# Antibody mutations at the interface with Pantoea YdgT

## Target and starting design

The target is the transcription modulator YdgT from Pantoea. The site combines a helical surface with nearby loops and presents both hydrophobic and charged side chains. The binder is an antibody Fv, with residues numbered sequentially along each chain.

Target sequence: MTALDYLMKFRKVNNPESLEKLYDHLHYSLDDNKELINMYRAADHRRAELASGGKLYDLGRVPKTVWHYVL

Starting heavy (VH) and light (VL) sequences: VH: EVQLVESGGGLVRPGRSLRLSCTVSGFTFSRSYMSWVRQAPGKGLEWISFILNKAYGDTKEYAASVKGRFTISRDDSKNIAYLQMNSLKTEDTAVYYCTRDKPTDSDFTFTLPLGVWGQGTTVTVSS VL: DIQMTQSPSSLSASVGDRVTITCRTSQDIFYFLAWYQQKPGKAPKLLIFDADDLYTGVPSRFSGSGSGTVFTLTISSLQPEDFAAYYCQQSFDFPITFGQGTRLEIK

Computed backbone of the complex, before any changes:
């Protein structure tokens, strides 16, 4: 699955608590490094979206100022 | 000042092993993602390996050309990244660069641009 | 693997010219494209990341554009120090891949 595919999964949840539960599930269930990396990329992207009041960004288009919220 | 210094290159026979080191200074190494990129004489750039940081489990990935033969690793306490190269072939002859993701104020962007490069170390695999 | 094809493979230009180099990808990589400059005997230097973001310290005559499968690097007014090889690189999917390079020569 690509980073976009994982982002679509993460976009089905709309709050940080639900996001982290889905992230933890995927983190423990995936054992392929390529899949893990794509999932990590999507999780960070969705964390940034939710930190911006749920505003959706295209992949690679999250503003640099928003990344401060993904601590 | 940010520096990456590769070492460990040399002339080796096919089938032998070599370990490259990338000594890092001038930034928080433990938060950085590291890559090895090589360039055969007169050829283009080839990414060969990547390692994430501890927050993402030091997750590694390799190009198919080196998978199973090369191992990337890091020692955050010493600020060193490594590339263990086993079963070397003549087609592994190249300049090897260590690289890191670009420096940013946040250090949280996961985009994989290769913002800092070392000077390179030459590996020659020849009979 | 995602194929990266640069055009032209080489070009000659004069100081002051506007130069455009194109990178085409075999599949959608969204905005995950970087451009590098490499001079003989030296390591590559990052110019542009995320398709159109200028890396720190890079002169403003360099710009990037594009998304999806077609990307361009533009040098608005070529300077003597810009004669080099140029590479595009995708970071959307592993393995990370580079274009074959474009050699920019004087005249």
């Amino acid at each position: 699955m690509t980073a976009l595919d994982y982002l679509m999964k993460f976009r089905k949840v709309n709050n940080p608590e639900s996001l982290e539960k889905l992230y933890d599930h995927l983190h423990y269930s995936l054992d392929d490094n390529k899949e893990l990396i794509n999932m990590y990329r999507a999780a960070d992207h969705r964390r940034a979206e939710l930190a911006s009041g749920g505003k959706l960004y295209d992949l690679g288009r999250v503003p640099k100022t928003v990344w401060h919220y993904v601590l | 000042e940010v520096q990456l210094v590769e070492s460990g290159g040399g002339l080796v026979r096919p089938g032998r092993s070599l370990r490259l080191s990338c000594t890092v200074s001038g930034f928080t190494f433990s938060r950085s993602y590291m890559s090895w990129v090589r360039q055969a004489p007169g050829k283009g750039l080839e990414w060969i390996s990547f390692i994430l940081n501890k927050a993402y489990g030091d997750t590694k990935e390799y190009a198919a050309s080196v998978k199973g033969r090369f191992t990337i690793s890091r020692d955050d306490s010493k600020n060193i990244a490594y590339l263990q190269m086993n079963s070397l072939k003549t087609e592994d002859t190249a300049v090897y660069y260590c690289t890191r993701d670009k420096p940013t104020d946040s250090d949280f962007t996961f985009t994989l641009p290769l913002g800092v490069w070392g000077q390179g170390t030459t590996v020659t695999v020849s009979s | 693997d995602i194929q990266m094809t640069q055009s032209p493979s080489s070009l000659s230009a004069s100081v002051g010219d506007r130069v455009t180099i194109t990178c085409r990808t075999s599949q959608d990589i969204f905005y995950f494209l970087a451009w590098y400059q490499q001079k003989p005997g030296k390591a590559p230097k990052l110019l542009i990341f995320d398709a159109d973001d200028l890396y720190t310290g890079v002169p403003s005559r360099f710009s990037g554009s594009g998304s999806g499968t077609v990307f361009t690097l533009t040098i608005s007014s070529l300077q003597p120090e810009d004669f080099a090889a140029y590479y595009c690189q995708q970071s959307f999917d592993f393995p990370i891949t580079f274009g074959q390079g474009t050699r920019l020569e004087i005249k």

In the starting model, CDR-H2 lies along target N33, I37, Y40 and D44, while CDR-H3 reaches target I37, Y40, R41 and L71. CDR-L3 forms backbone hydrogen bonds with target K34 and R41. CDR-L1 and CDR-L2 meet the target loop from L59 to R61.

All structures, and every gain, loss or lack of change described here, are computed estimates rather than measurements. Each round mutates the template, the best design up to that point, and is compared with it.

## Round 1: light Y31N and S91A

Light Y31N and S91A leave the modelled interface essentially unchanged. In CDR-L1, Y31 rests against target G60 and R61, whereas the smaller N31 keeps only R61. Light F30 also loses target L59. In CDR-L3, A91 retains the backbone hydrogen bond to target R41, which suggests that the serine hydroxyl is dispensable. The starting design remains the template.

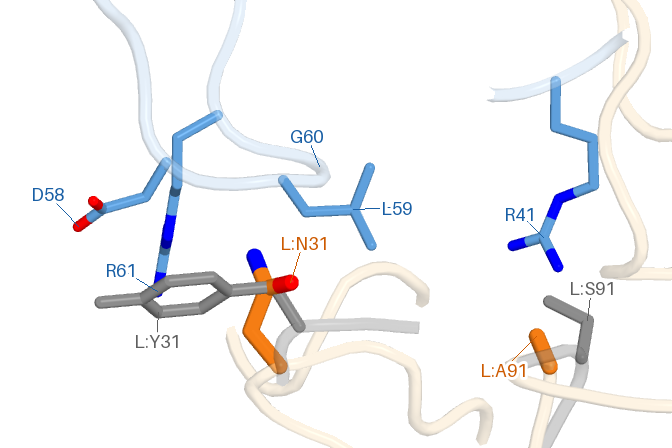
Light Y31N and S91A beside target R41 and D58 to R61, with old side chains in gray, new ones in orange and target residues in blue. These views use one predicted model apiece and draw its polar contacts as dashes; the description keeps to bonds found in a majority of the models.

## Round 2: heavy Y56F with light F30Y, F32N and D93S

With heavy Y56F and light F30Y, F32N and D93S, the modelled interface deteriorates. The variant cannot be placed reliably, so only the earlier contacts are known. Heavy Y56, in CDR-H2, lies against target Y40 and hydrogen-bonds to D44, and phenylalanine lacks its hydroxyl. Light F30 touches target L4 and L59, light F32 covers L59 and G60, and light D93 forms a salt bridge with K34. Any of these changes could contribute, and none is kept.

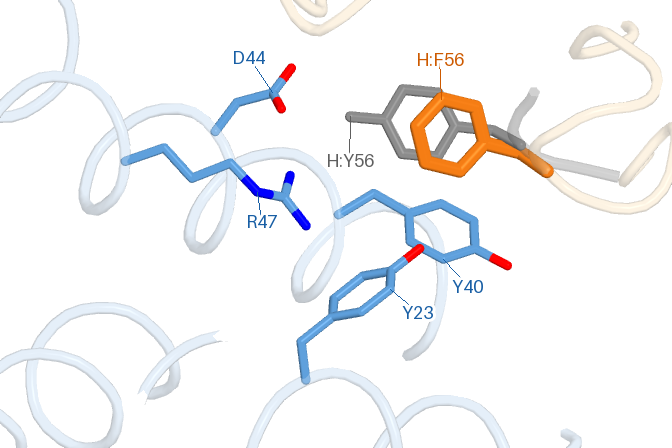
Heavy Y56F with target Y23, Y40, D44 and R47.

## Round 3: heavy L52Y and light D93E

The modelled interface deteriorates sharply on combining heavy L52Y with light D93E. No dependable binding arrangement emerges. In the template, heavy L52 of CDR-H2 sits against target Y40, where a bulkier tyrosine may not fit. Light E93 keeps the charge that pairs with target K34 but extends it by one methylene group. The two effects cannot be separated, and both mutations are dropped.

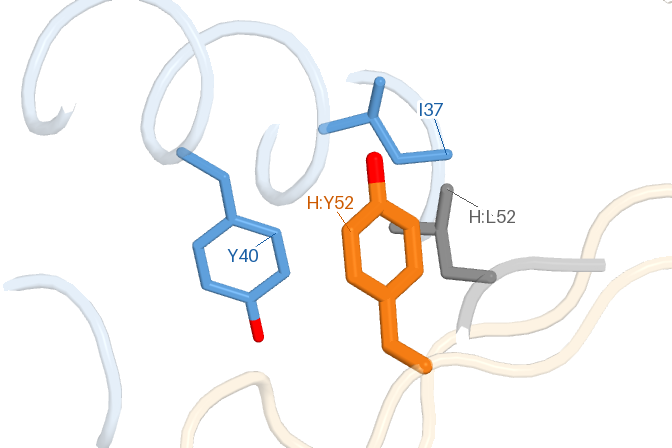
Heavy L52Y near target I37 and Y40.

## Round 4: heavy Y56N and F108V

Heavy Y56N and F108V cause a large deterioration of the modelled interface. The position of the antibody becomes uncertain. Asparagine can hydrogen-bond but lacks the reach and ring surface that Y56 offers target Y40 and D44. In CDR-H3, valine shortens the side chain that meets target L71. Lost aromatic packing is a plausible cause, and the template stands.

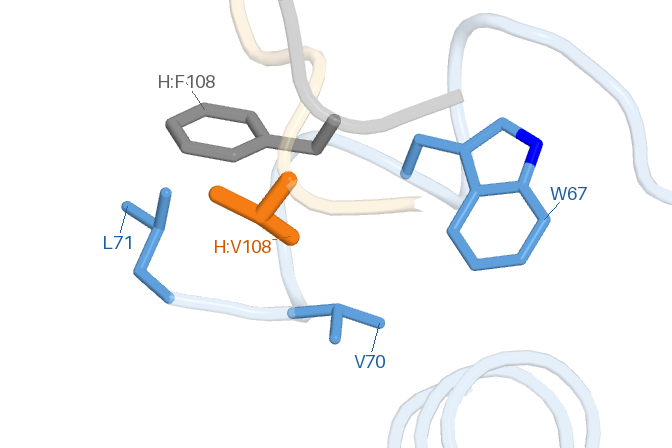
Heavy F108V alongside target W67, V70 and L71.

## Round 5: heavy F108Y

Heavy F108Y improves the modelled interface. Where F108 contacts only target L71, Y108 also lies against target W67 and forms a backbone hydrogen bond with it. Tyrosine preserves the ring and adds a polar tip, which may suit a surface where hydrophobic side chains and exposed backbone sit together. The gain belongs to this single mutation, and the variant becomes the template.

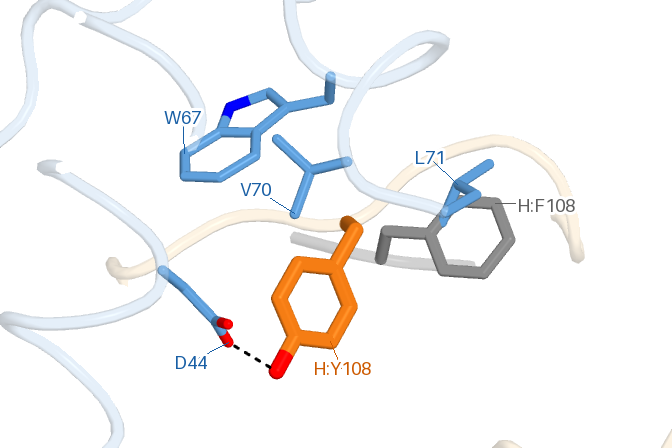
Heavy F108Y with target D44, W67, V70 and L71.

## Round 6: heavy R31Y and light Y31L

Pairing heavy R31Y with light Y31L makes the modelled interface deteriorate. Heavy R31, in CDR-H1, only grazes target L71, and its replacement has no persistent contact. Light L31 keeps target R61 but gives up G60, and the backbone hydrogen bond between light D50 and target R61 disappears. A branched hydrophobic side chain may suit this loop poorly, although the heavy mutation could also be responsible. Neither is retained.

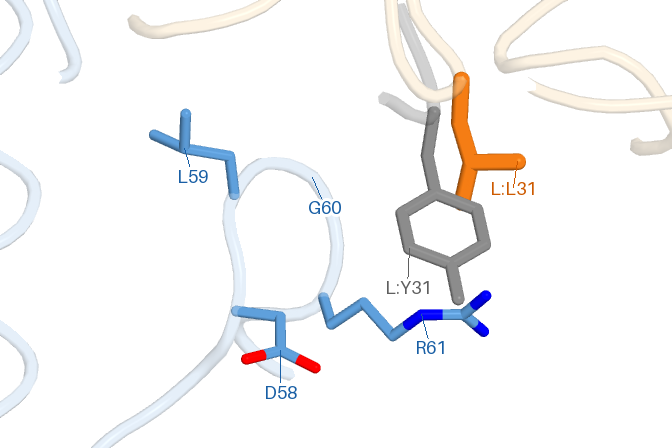
Light Y31L beside target D58, L59, G60 and R61.

## Round 7: heavy D105E and F110W

The modelled interface improves with heavy D105E and F110W. Both lie in CDR-H3. E105 brushes target H68, where D105 has no lasting contact. In the current template, F110 contacts only target R41, through packing and a backbone hydrogen bond. W110 keeps these, extends over target Y40 and D44, and hydrogen-bonds to D44.

The indole offers a broader face than a phenyl ring and has an NH that can donate to a carboxylate. This makes W110 the likelier contributor, though this round does not isolate it. Both mutations enter the template.

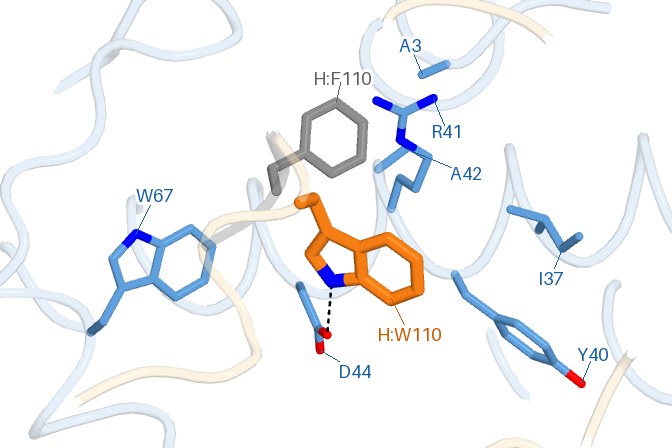
Heavy F110W among target A3, I37, Y40, R41, A42, D44 and W67.

## Round 8: heavy R31V, Y56L and S106T with light F30D

Heavy R31V, Y56L and S106T, together with light F30D, produce a severe deterioration of the modelled interface. The complex has no trustworthy arrangement. Heavy Y56 now hydrogen-bonds to both target D44 and R47 in the template, which a leucine side chain cannot do. The other replaced residues make only faint contacts: heavy R31 with target L71, heavy S106 with W67, and light F30 with L4 and L59. Losing Y56 is a likely factor, as is placing an aspartate near the target leucines. The set is discarded.

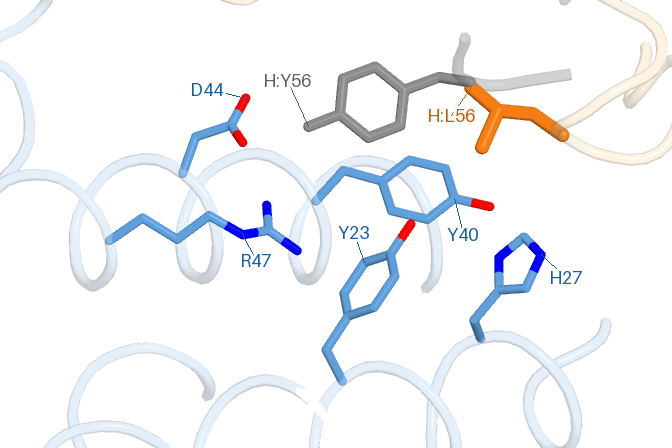
Heavy Y56L with target Y23, H27, Y40, D44 and R47.

## Round 9: heavy L52D and Y56A

Under heavy L52D and Y56A, the modelled interface deteriorates greatly. Here too the antibody cannot be located with confidence. Both original residues bear on target Y40. Aspartate puts a charge in place of a hydrophobic contact, and alanine removes both the ring and the hydroxyl at position 56. The result is consistent with CDR-H2 anchoring the antibody on this helix, and the template is kept.

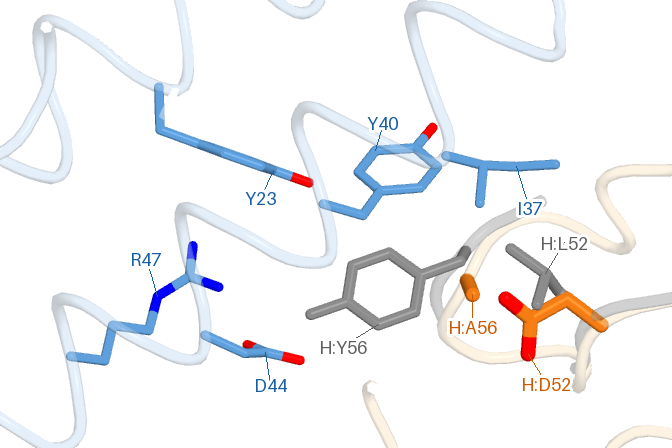
Heavy Y56A and L52D, with the variant laid onto the earlier design's pose, near target Y23, I37, Y40, D44 and R47.

## Round 10: heavy W110Q and light D52W

Heavy W110Q with light D52W leads to a steep deterioration of the modelled interface. Q110 gives up target Y40, R41 and D44 and touches G60 instead. In CDR-L2, W52 lies against target R61 but cannot form the salt bridge of D52. The hydrogen bond from heavy framework residue E61 to the backbone of target K34 is also lost. A flexible amide apparently cannot stand in for the indole, though the light mutation may share responsibility. Neither is adopted.

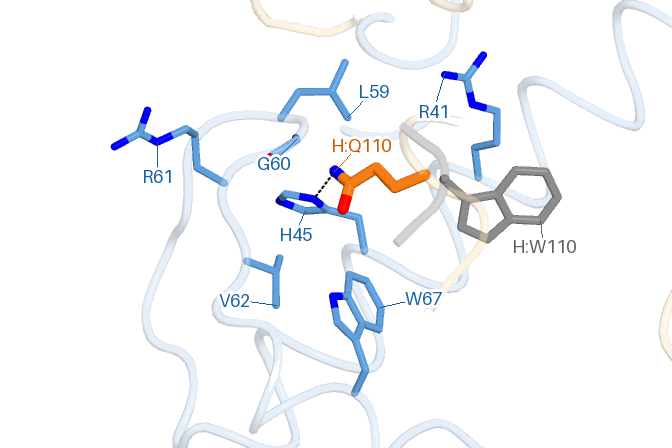
Heavy W110Q with target R41, H45, L59 to V62 and W67.

## Round 11: heavy Y108F and light F30L

The modelled interface deteriorates when heavy Y108F accompanies light F30L. F108 keeps target W67 but loses L71. Light L30 settles against target L59, whereas F30 only skims L4 and L59. The direction agrees with the preference for tyrosine seen in round 5, although the effect of L30 is unresolved. The template does not change.

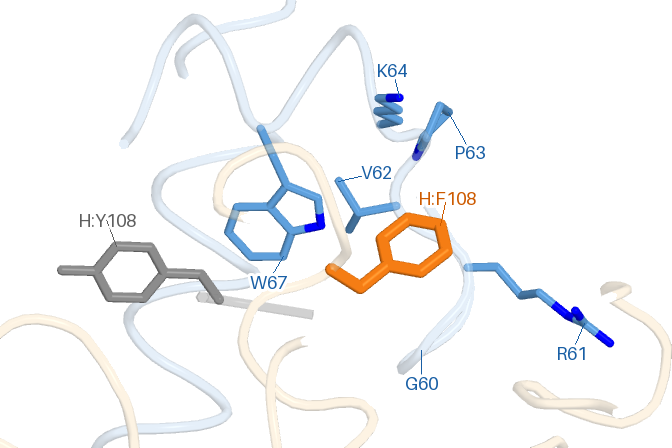
Heavy Y108F, with the old binder laid onto the new pose, near target G60 to K64 and W67.

## Round 12: light Y31I, D52S, F92L and F94Y

Light Y31I, D52S, F92L and F94Y together cause the modelled interface to deteriorate. The hold on target R61 loosens: I31 scarcely reaches it, S52 loses the salt bridge, and light D50 loses its backbone hydrogen bond. In CDR-L3, L92 keeps the backbone bond to target R41 but leaves T2, while Y94 stays on I37 without the backbone bond to K34.

Light D93 gains a hydrogen bond to target N38, but heavy E61 comes close to the like charge of target D32. The losses appear to outweigh the gain, and the variant is set aside.

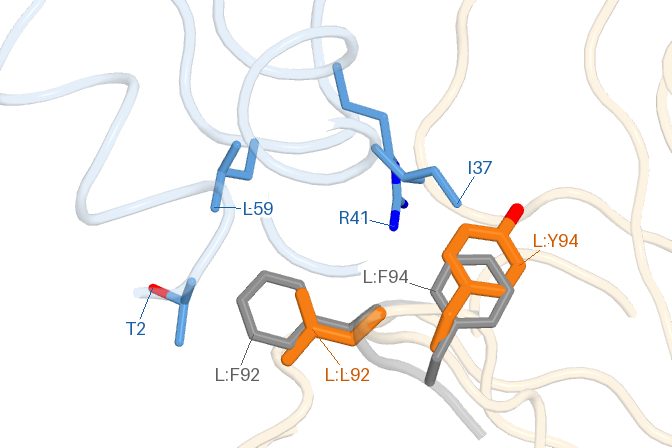
Light F92L and F94Y with target T2, I37, R41 and L59.

## Round 13: heavy W110F

On its own, heavy W110F makes the modelled interface deteriorate. F110 still contacts target R41 but turns to A3 and L59, leaving Y40 and D44. The hydrogen bonds to target R41 and D44 vanish, as does that between heavy E61 and target K34. This reversal isolates the benefit of tryptophan and suggests that aromatic character alone falls short of the indole's size and donor group. W110 stays in the template.

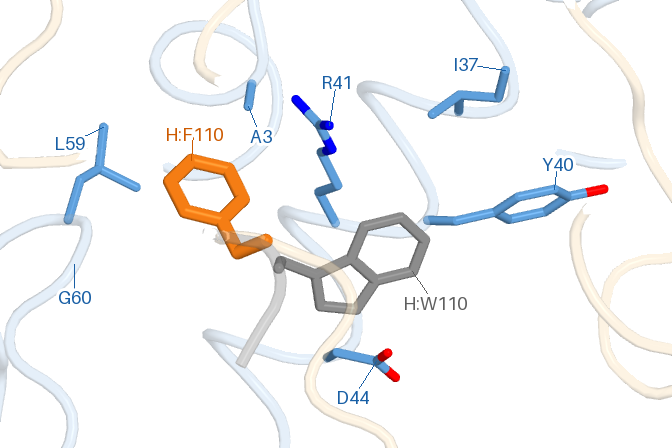
Heavy W110F among target A3, I37, Y40, R41, D44, L59 and G60.

## Round 14: light D52N

Light D52N has no appreciable effect on the modelled interface. The salt bridge with target R61 gives way to a marginal contact. That charge pair therefore seems to contribute little, so its loss alone is unlikely to explain rounds 10 and 12. The template keeps D52.

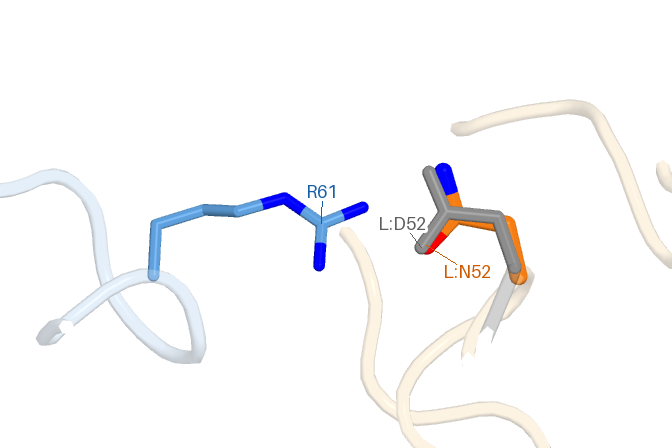
Light D52N next to target R61.

## Round 15: light Y31S

The modelled interface holds about level with light Y31S. Serine makes only slight contact with target L59, G60 and R61, in place of the tyrosine resting on R61. Hydrogen bonds from heavy Y56 to target R47 and from light D50 to target R61 are lost at little apparent cost. As in round 1, a small, neutral, polar residue is tolerated here, but it is not carried forward.

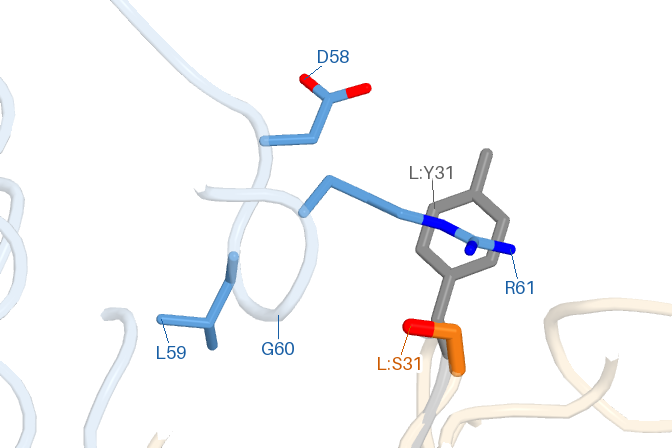
Light Y31S beside target D58, L59, G60 and R61.

## Round 16: light Y31E

With light Y31E, the modelled interface deteriorates. E31 stays against target R61 and adds a salt bridge, while light D50 loses its backbone hydrogen bond to that residue. Since serine loses the same bond without penalty, the contacts do not explain the result. Another acid near light D50 and D52 may be unfavorable, but this is conjecture. The template retains Y31.

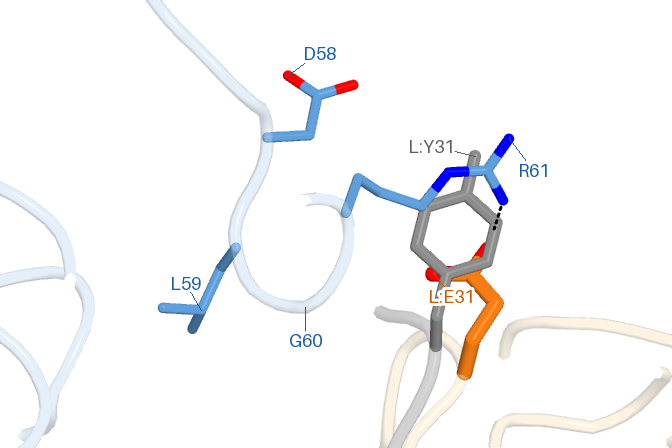
Light Y31E beside target D58, L59, G60 and R61.

## Round 17: heavy S106F and light F32H

A deterioration of the modelled interface follows heavy S106F and light F32H. F106 makes fuller contact with target W67 than serine does, but heavy Y108 loses that residue. Light F32 spans target R41, L59 and G60, whereas the smaller, more polar H32 only brushes G60. Heavy W110 also loses its hydrogen bonds to target R41 and D44. Either mutation could be disturbing CDR-H3, and both are left behind.

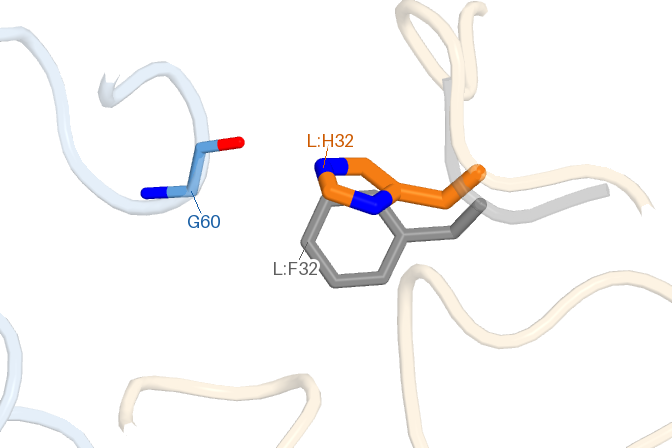
Light F32H, with the old binder laid onto the new pose, near target G60.

## Round 18: heavy S32A, Y33F and D107Y with light D53T

Heavy S32A, Y33F and D107Y, combined with light D53T, improve the modelled interface. Only heavy position 107, in CDR-H3, acquires a target contact: tyrosine lies against K64, where its ring can cover the lysine's aliphatic stem. The other mutated positions have no sustained contact before or after.

Light F94 gains packing with target K34, while heavy Y56 loses its bond to R47 and heavy Y108 leaves W67. Y107 is the most direct explanation, but indirect effects of the other mutations cannot be excluded. All four enter the template.

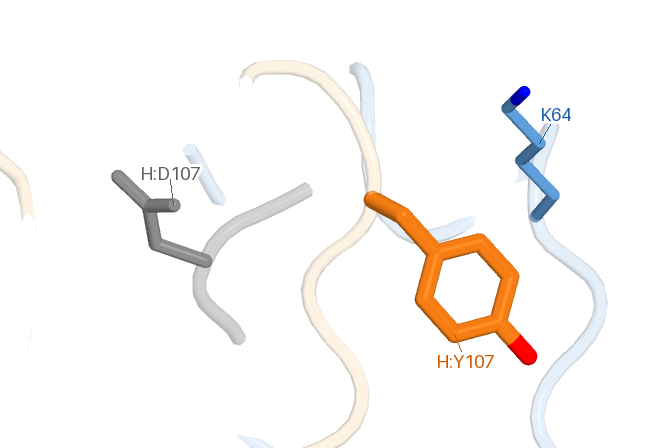
Heavy D107Y, with the old binder laid onto the new pose, near target K64.

## The resulting design

The round 18 variant is the best overall. It carries heavy S32A, Y33F, D105E, D107Y, F108Y and F110W, plus light D53T. Its modelled interface is greatly improved over the start, although the prediction has only moderate confidence and actual binding is unknown.

Final sequences: VH: EVQLVESGGGLVRPGRSLRLSCTVSGFTFSRAFMSWVRQAPGKGLEWISFILNKAYGDTKEYAASVKGRFTISRDDSKNIAYLQMNSLKTEDTAVYYCTRDKPTESYYTWTLPLGVWGQGTTVTVSS VL: DIQMTQSPSSLSASVGDRVTITCRTSQDIFYFLAWYQQKPGKAPKLLIFDADTLYTGVPSRFSGSGSGTVFTLTISSLQPEDFAAYYCQQSFDFPITFGQGTRLEIK

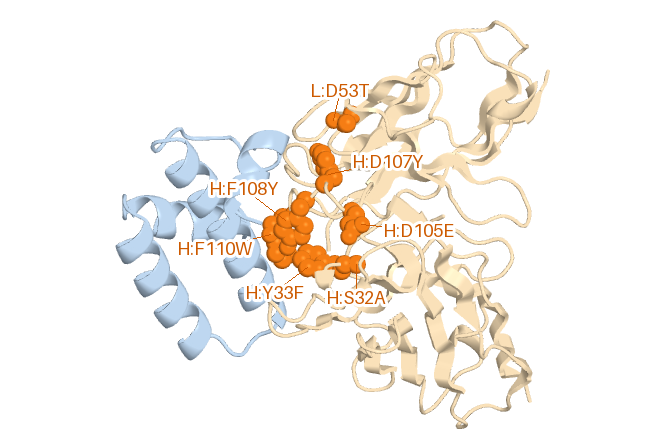
The final complex, with the target in pale blue, the binder in pale orange and side chains that differ from the start as orange spheres.

## What the predictions favor against YdgT

The predictions favor large aromatic side chains with hydrogen-bonding groups over target Y40, R41 and D44. Tryptophan at heavy 110 has direct support. Heavy Y56 and the hydrophobic L52 also appear worth preserving: every variant replacing either loses a reliable placement, though always alongside another mutation.

Toward the target's C-terminus, tyrosine is preferred to phenylalanine at heavy 108, against L71. Heavy Y107 against target K64 is favored as part of a group, and heavy T109 covers W67 in the final model.

On the light chain, the best model keeps F30 and F32 over target L59, F92 by T2, and F94 against K34 and I37. Backbone hydrogen bonds to target N33, K34 and R41 accompany this packing. The region around target R61 is more permissive, accepting serine or asparagine at light 31 and asparagine at light 52.

The predictions argue against shrinking the central aromatics, placing glutamate at light 31, or assuming that an extra salt bridge will help. Leucine and isoleucine at light 31, and a bulky ring at heavy 106, also warrant caution, although they occur only in combinations.